The target is the addiction module toxin RelE from Campylobacterota, possibly a single domain of it: MTFKTTELFDKQAKKLSKKYKNLKNDLKLLIGDFESLHQSSTSIQKNLYKIRLANSNKNKGKSAGYRIYYYVKVEETTYLLTIYDKSDVEIIDEDLLIELIENL

The starting binder is a nanobody, numbered sequentially along its chain: QVQLVESGGGLVRPGGSLRLSCAASGSVDDIAAIGWYRQAPGKQRELVARIFSNGNIDYADSVKGRFTISRDNAKNAVYLQMNSLKPEDTAVYYCNALVLNFRLEDYWGQGTQVTVSS

Structure prediction before any mutation:
């Protein structure tokens, strides 16, 4: 499995890291456990998934943590598209997700 | 910034064994996964084995049961014990580190040749 990120993901992760100091360790767990986590992820449409990741800076479960949208491109490349924390209450524009995929 | 130095390659007969070593230095705390890829002449680079920072391990199907990856965190080193070597294992073996510092980056060693031949 090859992992890549978008420029948007990188910006969002950098911003979240200022608020949540343990983000890097949470993302390492995502990477290390990805096969298991992917099997239980939410399918949005073909090859596009949403995963919930516990925010270890909080004493709460996955439902209160990070949301990551990702795309599985042919032959085992996984692109991390966007990341946000649920508490920030962002509206995810589906057209943005499509645009991110088309520019891969 | 991660630097990777491989060693342990060589020439061995079919059925033999080799142990590859990879020493990592630099921003080693940012490593999310470290392991080995290989590239045979005329073929694409393929995963052999890797260890994730949480301790999970991936092996290519072609090496399962014959190769064992291990890690020494005190030395920031990863090892590949290769047993029951076959001619099709002949390749340049590369150490790879997947580094996560708010973006994903791959770092590669220079490679070490493994040749399995009569």
């Amino acid at each position: 499995m090859t992992f890549k990120t978008t420029e948007l993901f990188d910006k969002q992760a950098k911003k979240l890291s200022k608020k949540y100091k343990n983000l890097k360790n949470d993302l390492k767990l995502l990477i290390g456990d990805f096969e298991s986590l992917h099997q239980s992820s939410t399918s949005i449409q073909k090859n596009l998934y949403k995963i919930r990741l516990a925010n270890s800076n909080k004493n709460k479960g996955k439902s209160a943590g990070y949301r990551i949208y990702y795309y599985v491109k042919v032959e085992e490349t996984t692109y991390l598209l966007t990341i946000y924390d649920k508490s920030d209450v962002e509206i995810i524009d589906e057209d943005l997700l499509i645009e991110l995929i088309e520019n891969l | 910034q991660v630097q990777l130095v491989e060693s342990g390659g060589g020439l061995v007969r079919p059925g033999g064994s080799l142990r590859l070593s990879c020493a990592a230095s630099g921003s080693v705390d940012d490593i999310a996964a470290i392991g080995w890829y290989r590239q045979a002449p005329g073929k694409q680079r393929e995963l052999v084995a890797r260890i994730f920072s949480n301790g999970n391990i991936d092996y290519a199907d072609s090496v399962k049961g014959r190769f064992t990856i291990s890690r020494d965190n005190a030395k920031n080193a990863v090892y590949l014990q290769m047993n029951s070597l076959k001619p099709e294992d002949t390749a340049v073996y590369y150490c790879n580190a997947l580094v996560l510092n708010f973006r994903l980056e791959d770092y590669w060693g220079q490679g070490t040749q493994v040749t399995v031949s009569s």

The site comprises a helical surface of the target, between Asp10 and Asp33, and its N-terminal segment, Met1 to Thr5. The binder's CDR1 meets target Lys24 and Lys28, CDR2 covers Ile31 to Asp33 and reaches Met1, and CDR3 extends from the helices to the Phe3–Thr5 strand. All structures and binding effects described here are computational predictions, not laboratory measurements.

Each design is compared with its parent, the best sequence so far, which changes only where stated. Replacements always refer to the binder.

## Design 1: position 103

Arg103→Pro, in CDR3, is predicted to bind much better and becomes the parent. Arginine rests against target Asp10, whereas proline only grazes Asp10 and Thr5. Its neighbours adjust: binder Asn101 gains a hydrogen bond to target Lys24, Leu100 shifts from target Lys28 to Lys24, and Phe102 reaches target Ala13. Proline restricts the backbone, so it may help by shaping the loop.

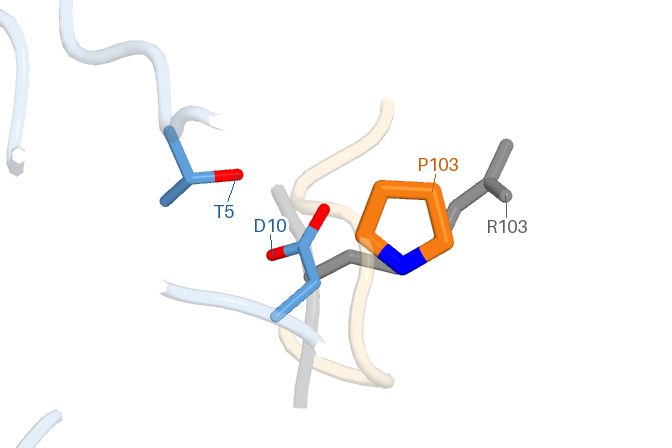
Arg103→Pro beside target Thr5 and Asp10, with the old side chain gray, the new one orange and target residues blue. Dashes in these pictures mark polar contacts in a single prediction; the text counts only contacts that most of the models share.

## Design 2: positions 53 and 102

The Ser53→Tyr, Phe102→Tyr variant shows improved predicted binding and is carried forward. In CDR2, serine scarcely reaches target Lys28, while tyrosine lies against Lys28 and Leu29, plausibly covering their nonpolar carbons. Tyr102 retains target Ala13, Lys14 and Lys24 but exchanges Leu23 and Leu27 for Asp10 and Ser17, polar neighbours that suit a hydroxyl. Binder Asp30, Ala32 and Leu104 also gain packing. Neither replacement can be credited alone.

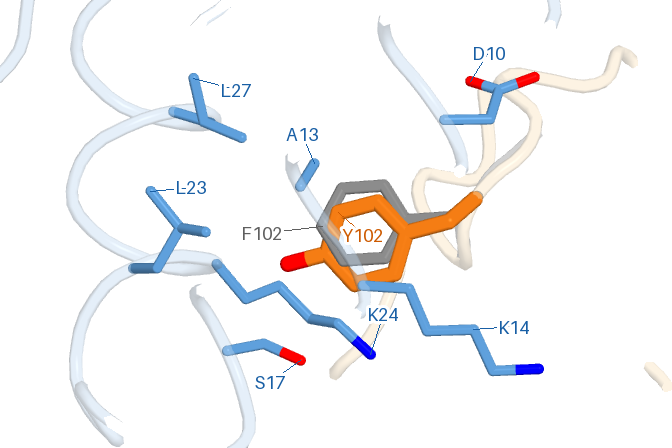
Phe102→Tyr among target Asp10, Ala13, Lys14, Ser17 and Lys24.

## Design 3: position 53

In the Tyr53→Trp variant, the modelled hold on the target is essentially unchanged. Tryptophan keeps target Lys28 and Leu29 and adds Asn25, suggesting that tyrosine already covers the useful surface.

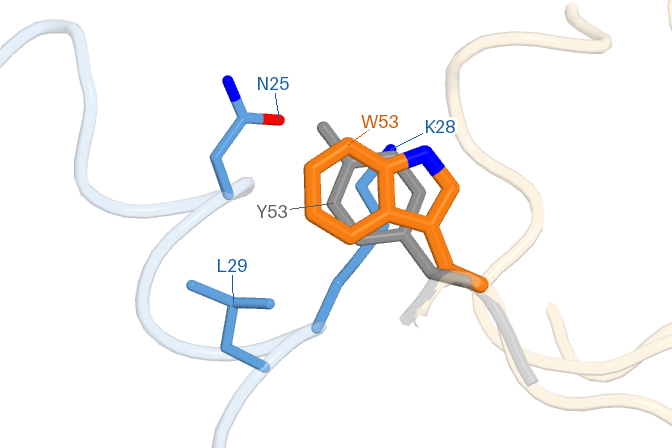
Tyr53→Trp near target Asn25, Lys28 and Leu29.

## Design 4: positions 31 and 102

Against the parent, Ile31→Met with Tyr102→Gly is predicted to bind worse. Both side chains at binder position 31 merely brush target Lys28. Glycine gives up the ring's packing along the helices, leaving a faint contact with target Asp10, and binder Asn101 loses its hydrogen bond. The missing ring is the likelier cause, though it is not tested alone.

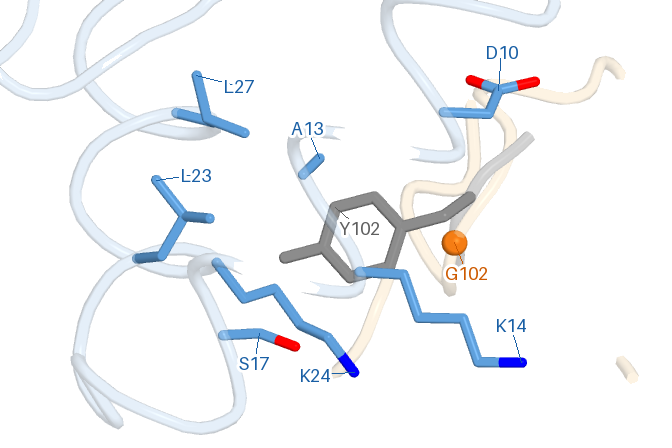
Tyr102→Gly beside target Asp10, Ala13, Lys14, Ser17 and Lys24.

## Design 5: position 104

Leu104→Gln is flagged for a possible loss of predicted affinity. Leucine sits against target Phe3, Thr5 and Ile31, a largely nonpolar patch where strand meets helix. Glutamine trades this for a hydrogen bond to the Phe3 backbone, apparently poor compensation for the hydrophobic packing.

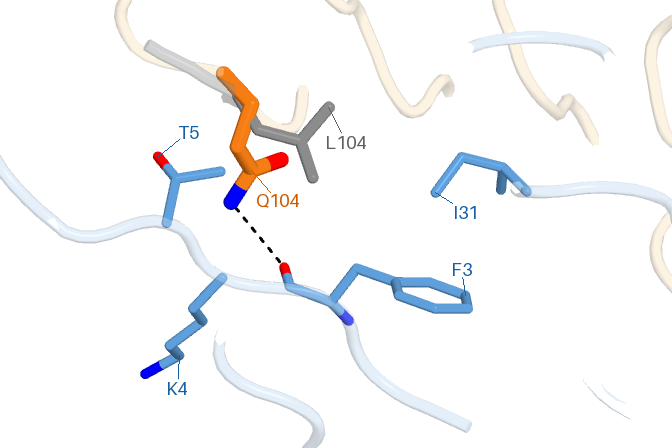
Leu104→Gln near target Phe3, Thr5 and Ile31.

## Design 6: positions 32 and 103

Ala32→Val with Pro103→Lys is expected to impair binding greatly. Valine, like alanine, contacts target Lys28, and lysine settles against target Asp10, which proline only skims. However, binder Asn101 and Asn56 lose hydrogen bonds to target Lys24 and Asp33, respectively, and Asp30 loses its packing on Lys24. Leu100 returns to target Lys28, partly restoring the starting CDR3 arrangement.

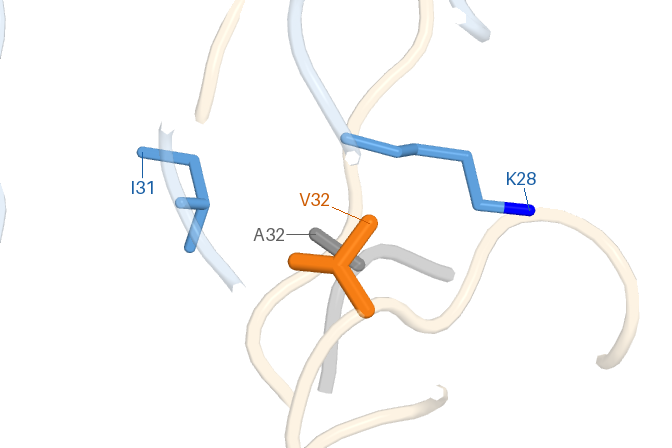
Ala32→Val near target Lys28 and Ile31.

## Design 7: position 32

For Ala32→Val alone, the prediction is no real difference. Valine keeps target Lys28 and adds target Ile31 without evident benefit. Its tolerance here points to Pro103→Lys as the main liability in the preceding design.

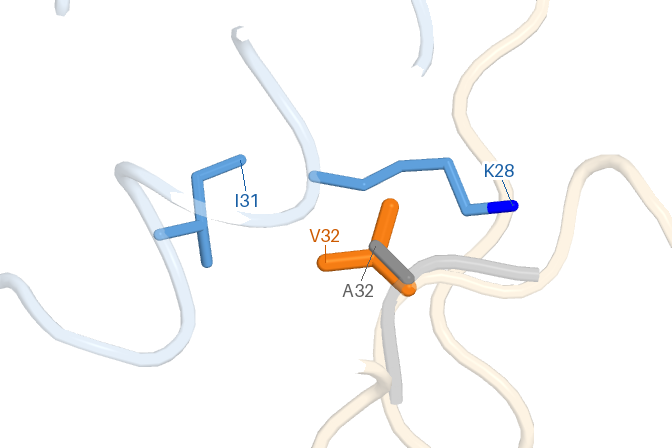
The single Ala32→Val replacement beside target Lys28 and Ile31.

## Design 8: positions 53 and 102

The Tyr53→Ala, Tyr102→Met variant shows reduced predicted binding. Alanine loses target Leu29 and hardly reaches Lys28. Methionine keeps target Ala13 and Lys14 and finds Leu23 and Leu27, but leaves Asp10, Ser17 and Lys24. Binder Asp30 and Ala32 also lose packing on the target's lysines. Removing either broad ring could account for the decline.

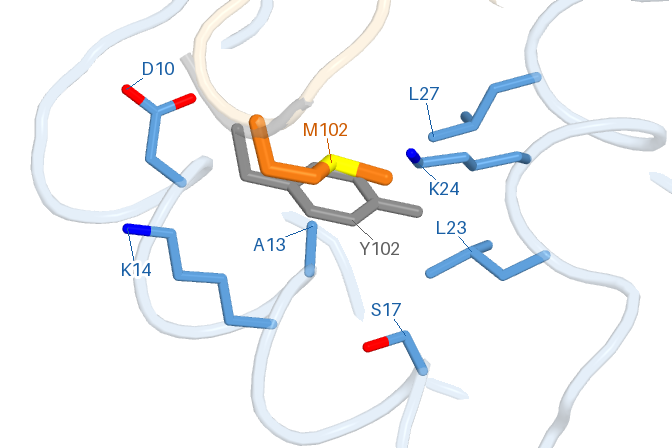
Tyr102→Met among target Ala13, Lys14, Leu23 and Leu27.

## Design 9: positions 30 and 32

With Asp30→Asn and Ala32→Gln, the computed hold is much weaker. Neutral asparagine cannot preserve the salt bridge to target Lys24 and is left barely in contact. Glutamine still meets target Lys28, but the hydrogen bonds from binder Asp29 and Asn101 disappear, despite a new one from Tyr102 to the target's Lys24 backbone. Lost charge pairing and crowding of CDR1 are both plausible causes.

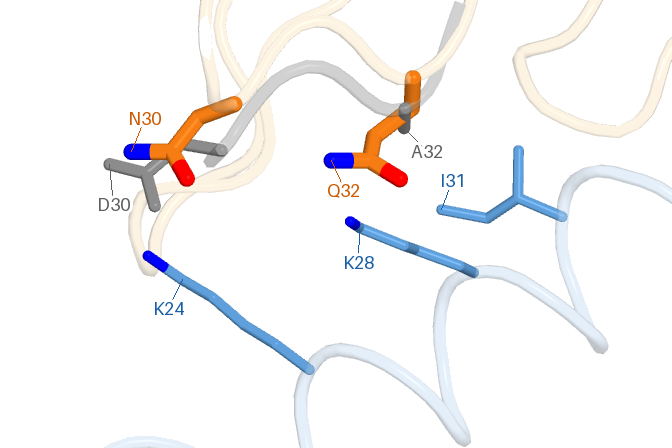
Asp30→Asn and Ala32→Gln near target Lys24, Lys28 and Ile31.

## Design 10: positions 50 and 56

Relative to the parent, Arg50→Ile with Asn56→Arg is predicted to bind far worse. In the parent, Arg50 hydrogen-bonds to the target's Met1 backbone, and Asn56 to Asp33 and the Gly32 backbone. Isoleucine's side chain cannot form such bonds, and arginine may be too long for position 56. The variant yields no reliable binding arrangement, so these explanations remain conjecture.

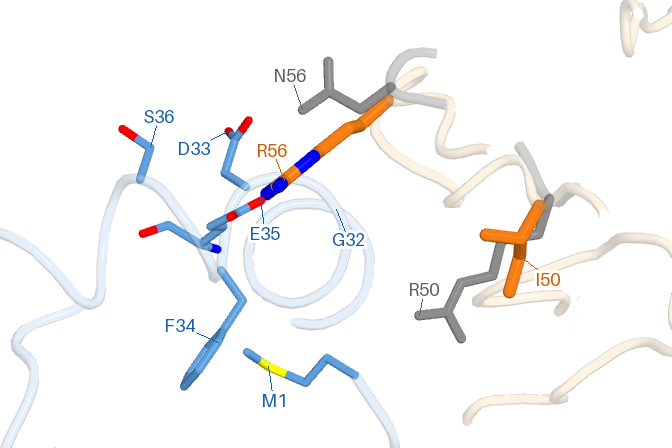
Arg50→Ile and Asn56→Arg laid onto the parent's pose, near target Met1, Gly32 and Asp33.

## Design 11: positions 29 and 53

Asp29→Leu with Tyr53→Phe registers as probably neutral for predicted affinity. Binder position 29 bonds to target Lys28 through its backbone, which leucine preserves. Phenylalanine covers target Lys28 and Leu29 as tyrosine does. Neither the acidic group nor the hydroxyl appears necessary.

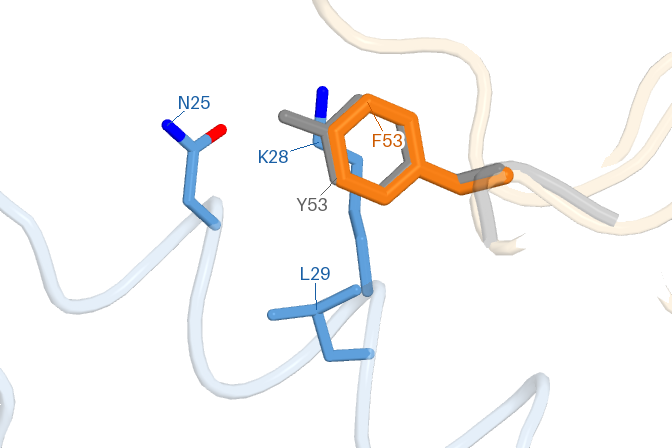
Tyr53→Phe near target Asn25, Lys28 and Leu29.

## Design 12: positions 53 and 98

Tyr53→Arg with Leu98→Val is expected to weaken binding sharply. Arginine loses target Leu29 and brings a positive charge close to Lys28, which likely repels it. Valine forfeits leucine's light contact with target Phe3 and Ile31. Binder Asp30, Tyr102 and Leu104 also lose some packing, and the two replacements' contributions cannot be separated.

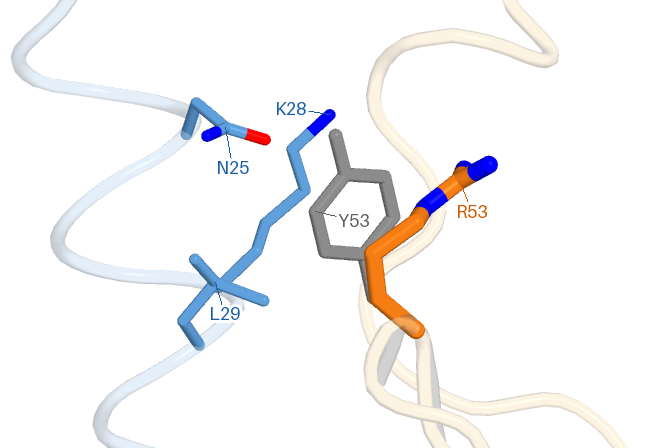
Tyr53→Arg beside target Lys28 and Leu29.

## Design 13: positions 56 and 102

For Asn56→His with Tyr102→Trp, the predicted verdict is little change. Histidine loses the hydrogen bonds to target Gly32 and Asp33. Tryptophan leaves target Asp10 but adds Leu23 and Leu27 to the remaining tyrosine contacts. Either both replacements are tolerated, or the larger ring offsets the lost bonds.

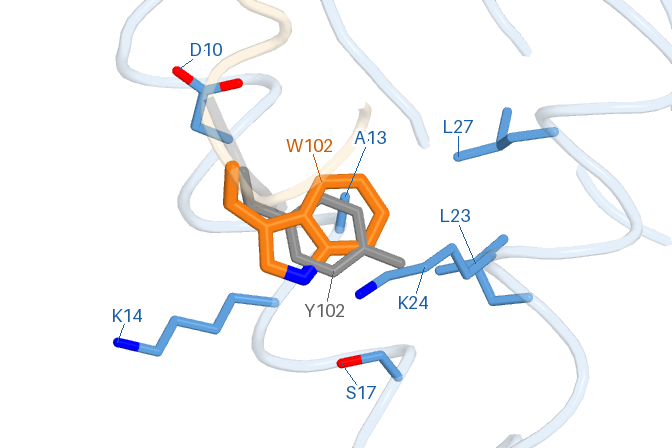
Tyr102→Trp among target Ala13, Lys14, Ser17, Leu23, Lys24 and Leu27.

## Design 14: positions 98 and 104

The Leu98→Phe, Leu104→Val variant shows greatly reduced predicted binding. Both parental leucines face target Phe3 and Ile31, Leu98 only lightly. Phenylalanine might crowd this patch while valine falls short of it, but the complex is too uncertain to reveal any new contacts.

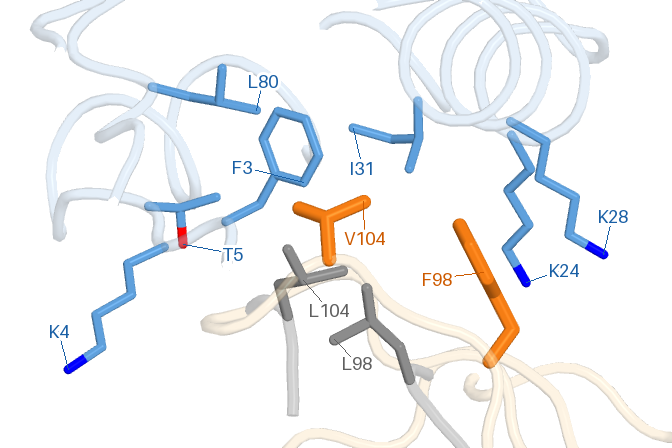
Leu98→Phe and Leu104→Val with target Phe3, Thr5 and Ile31.

## Design 15: positions 102 and 104

With Tyr102→Asp and Leu104→Ile, the modelled hold is far weaker. Aspartate keeps none of the ring's contacts steadily and may be disfavored near target Asp10. Isoleucine retains target Thr5 but loses Phe3 and Ile31, suggesting that branching position matters as well as hydrophobicity. Binder Asn101 loses its hydrogen bond, and added packing by Ala32, Leu98 and Leu100 does not compensate.

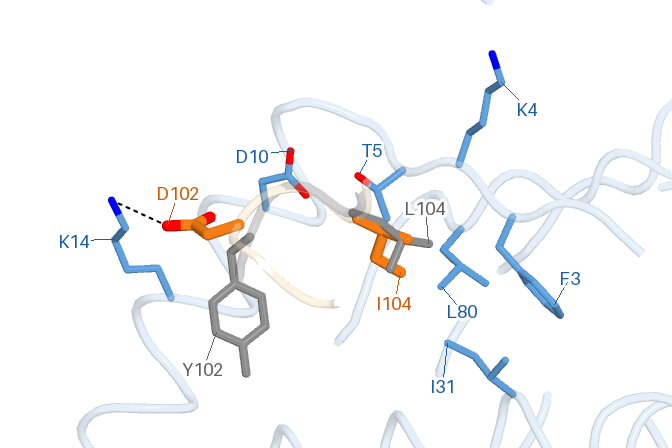
Tyr102→Asp and Leu104→Ile near target Phe3, Thr5, Asp10, Lys14 and Ile31.

## Design 16: positions 53 and 103

Compared with the parent, Tyr53→Ser with Pro103→Arg is predicted to bind much worse. Both restore starting residues. Serine loses target Leu29 and most contact with Lys28, and CDR1 loses packing too. Arginine regains target Asp10, but binder Asn101 releases target Lys24 and Leu100 moves back onto Lys28. These shifts echo the Lys103 variant, supporting a structural role for proline.

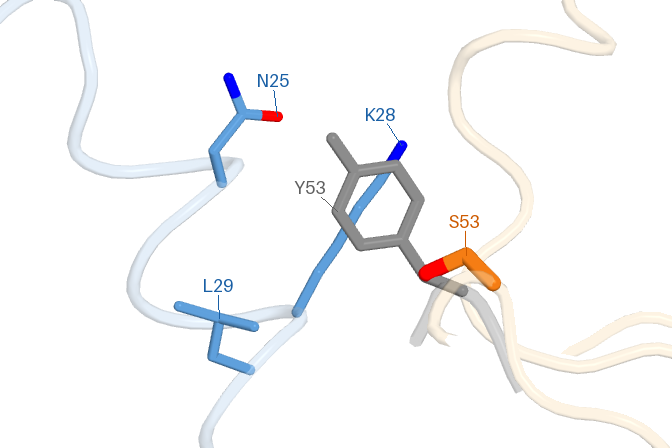
Tyr53→Ser near target Asn25, Lys28 and Leu29.

## The resulting binder

The best sequence is design 2, which carries Ser53→Tyr, Phe102→Tyr and Arg103→Pro. It is predicted to bind far better than the start, with a confidently modelled interface.

Its sequence is: QVQLVESGGGLVRPGGSLRLSCAASGSVDDIAAIGWYRQAPGKQRELVARIFYNGNIDYADSVKGRFTISRDNAKNAVYLQMNSLKPEDTAVYYCNALVLNYPLEDYWGQGTQVTVSS

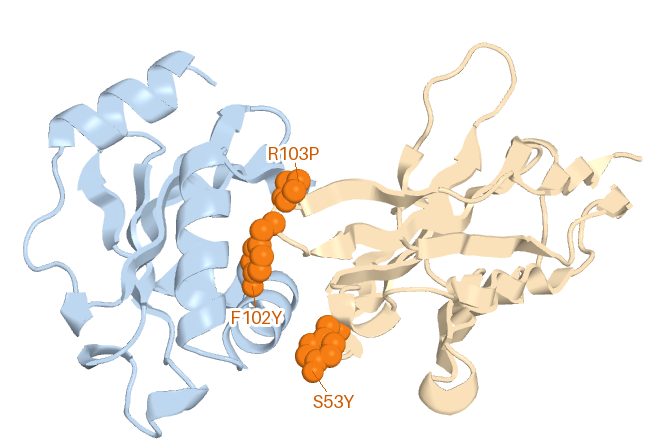
The final complex, with the target pale blue, the binder pale orange and side chains that differ from the start as orange spheres.

## What the target asks of a binder

In CDR3, the predictions favor proline at 103, apparently to position Leu100 and Asn101 against target Lys24. They favor a large aromatic residue at 102, along target Ala13, Lys14 and Ser17, and leucine at 104, against target Phe3, Thr5 and Ile31.

In CDR2, they favor an aromatic ring at 53, over target Lys28 and Leu29, with tyrosine, tryptophan and phenylalanine scoring alike. Binder Phe52 and Asn54 engage the target around Gly32 but are never varied, and Arg50 is prudently kept for its bond to Met1. In CDR1, the preferred arrangement pairs Asp30 with target Lys24 and keeps alanine or valine at 32, while position 29 seems to contribute through its backbone.

The predictions argue against glutamine at 104 and lysine or arginine at 103. On less certain evidence from paired replacements, they also discourage small or positive residues at 53, glycine or aspartate at 102, valine or isoleucine at 104, changes to Leu98, and removal of the charge at 30.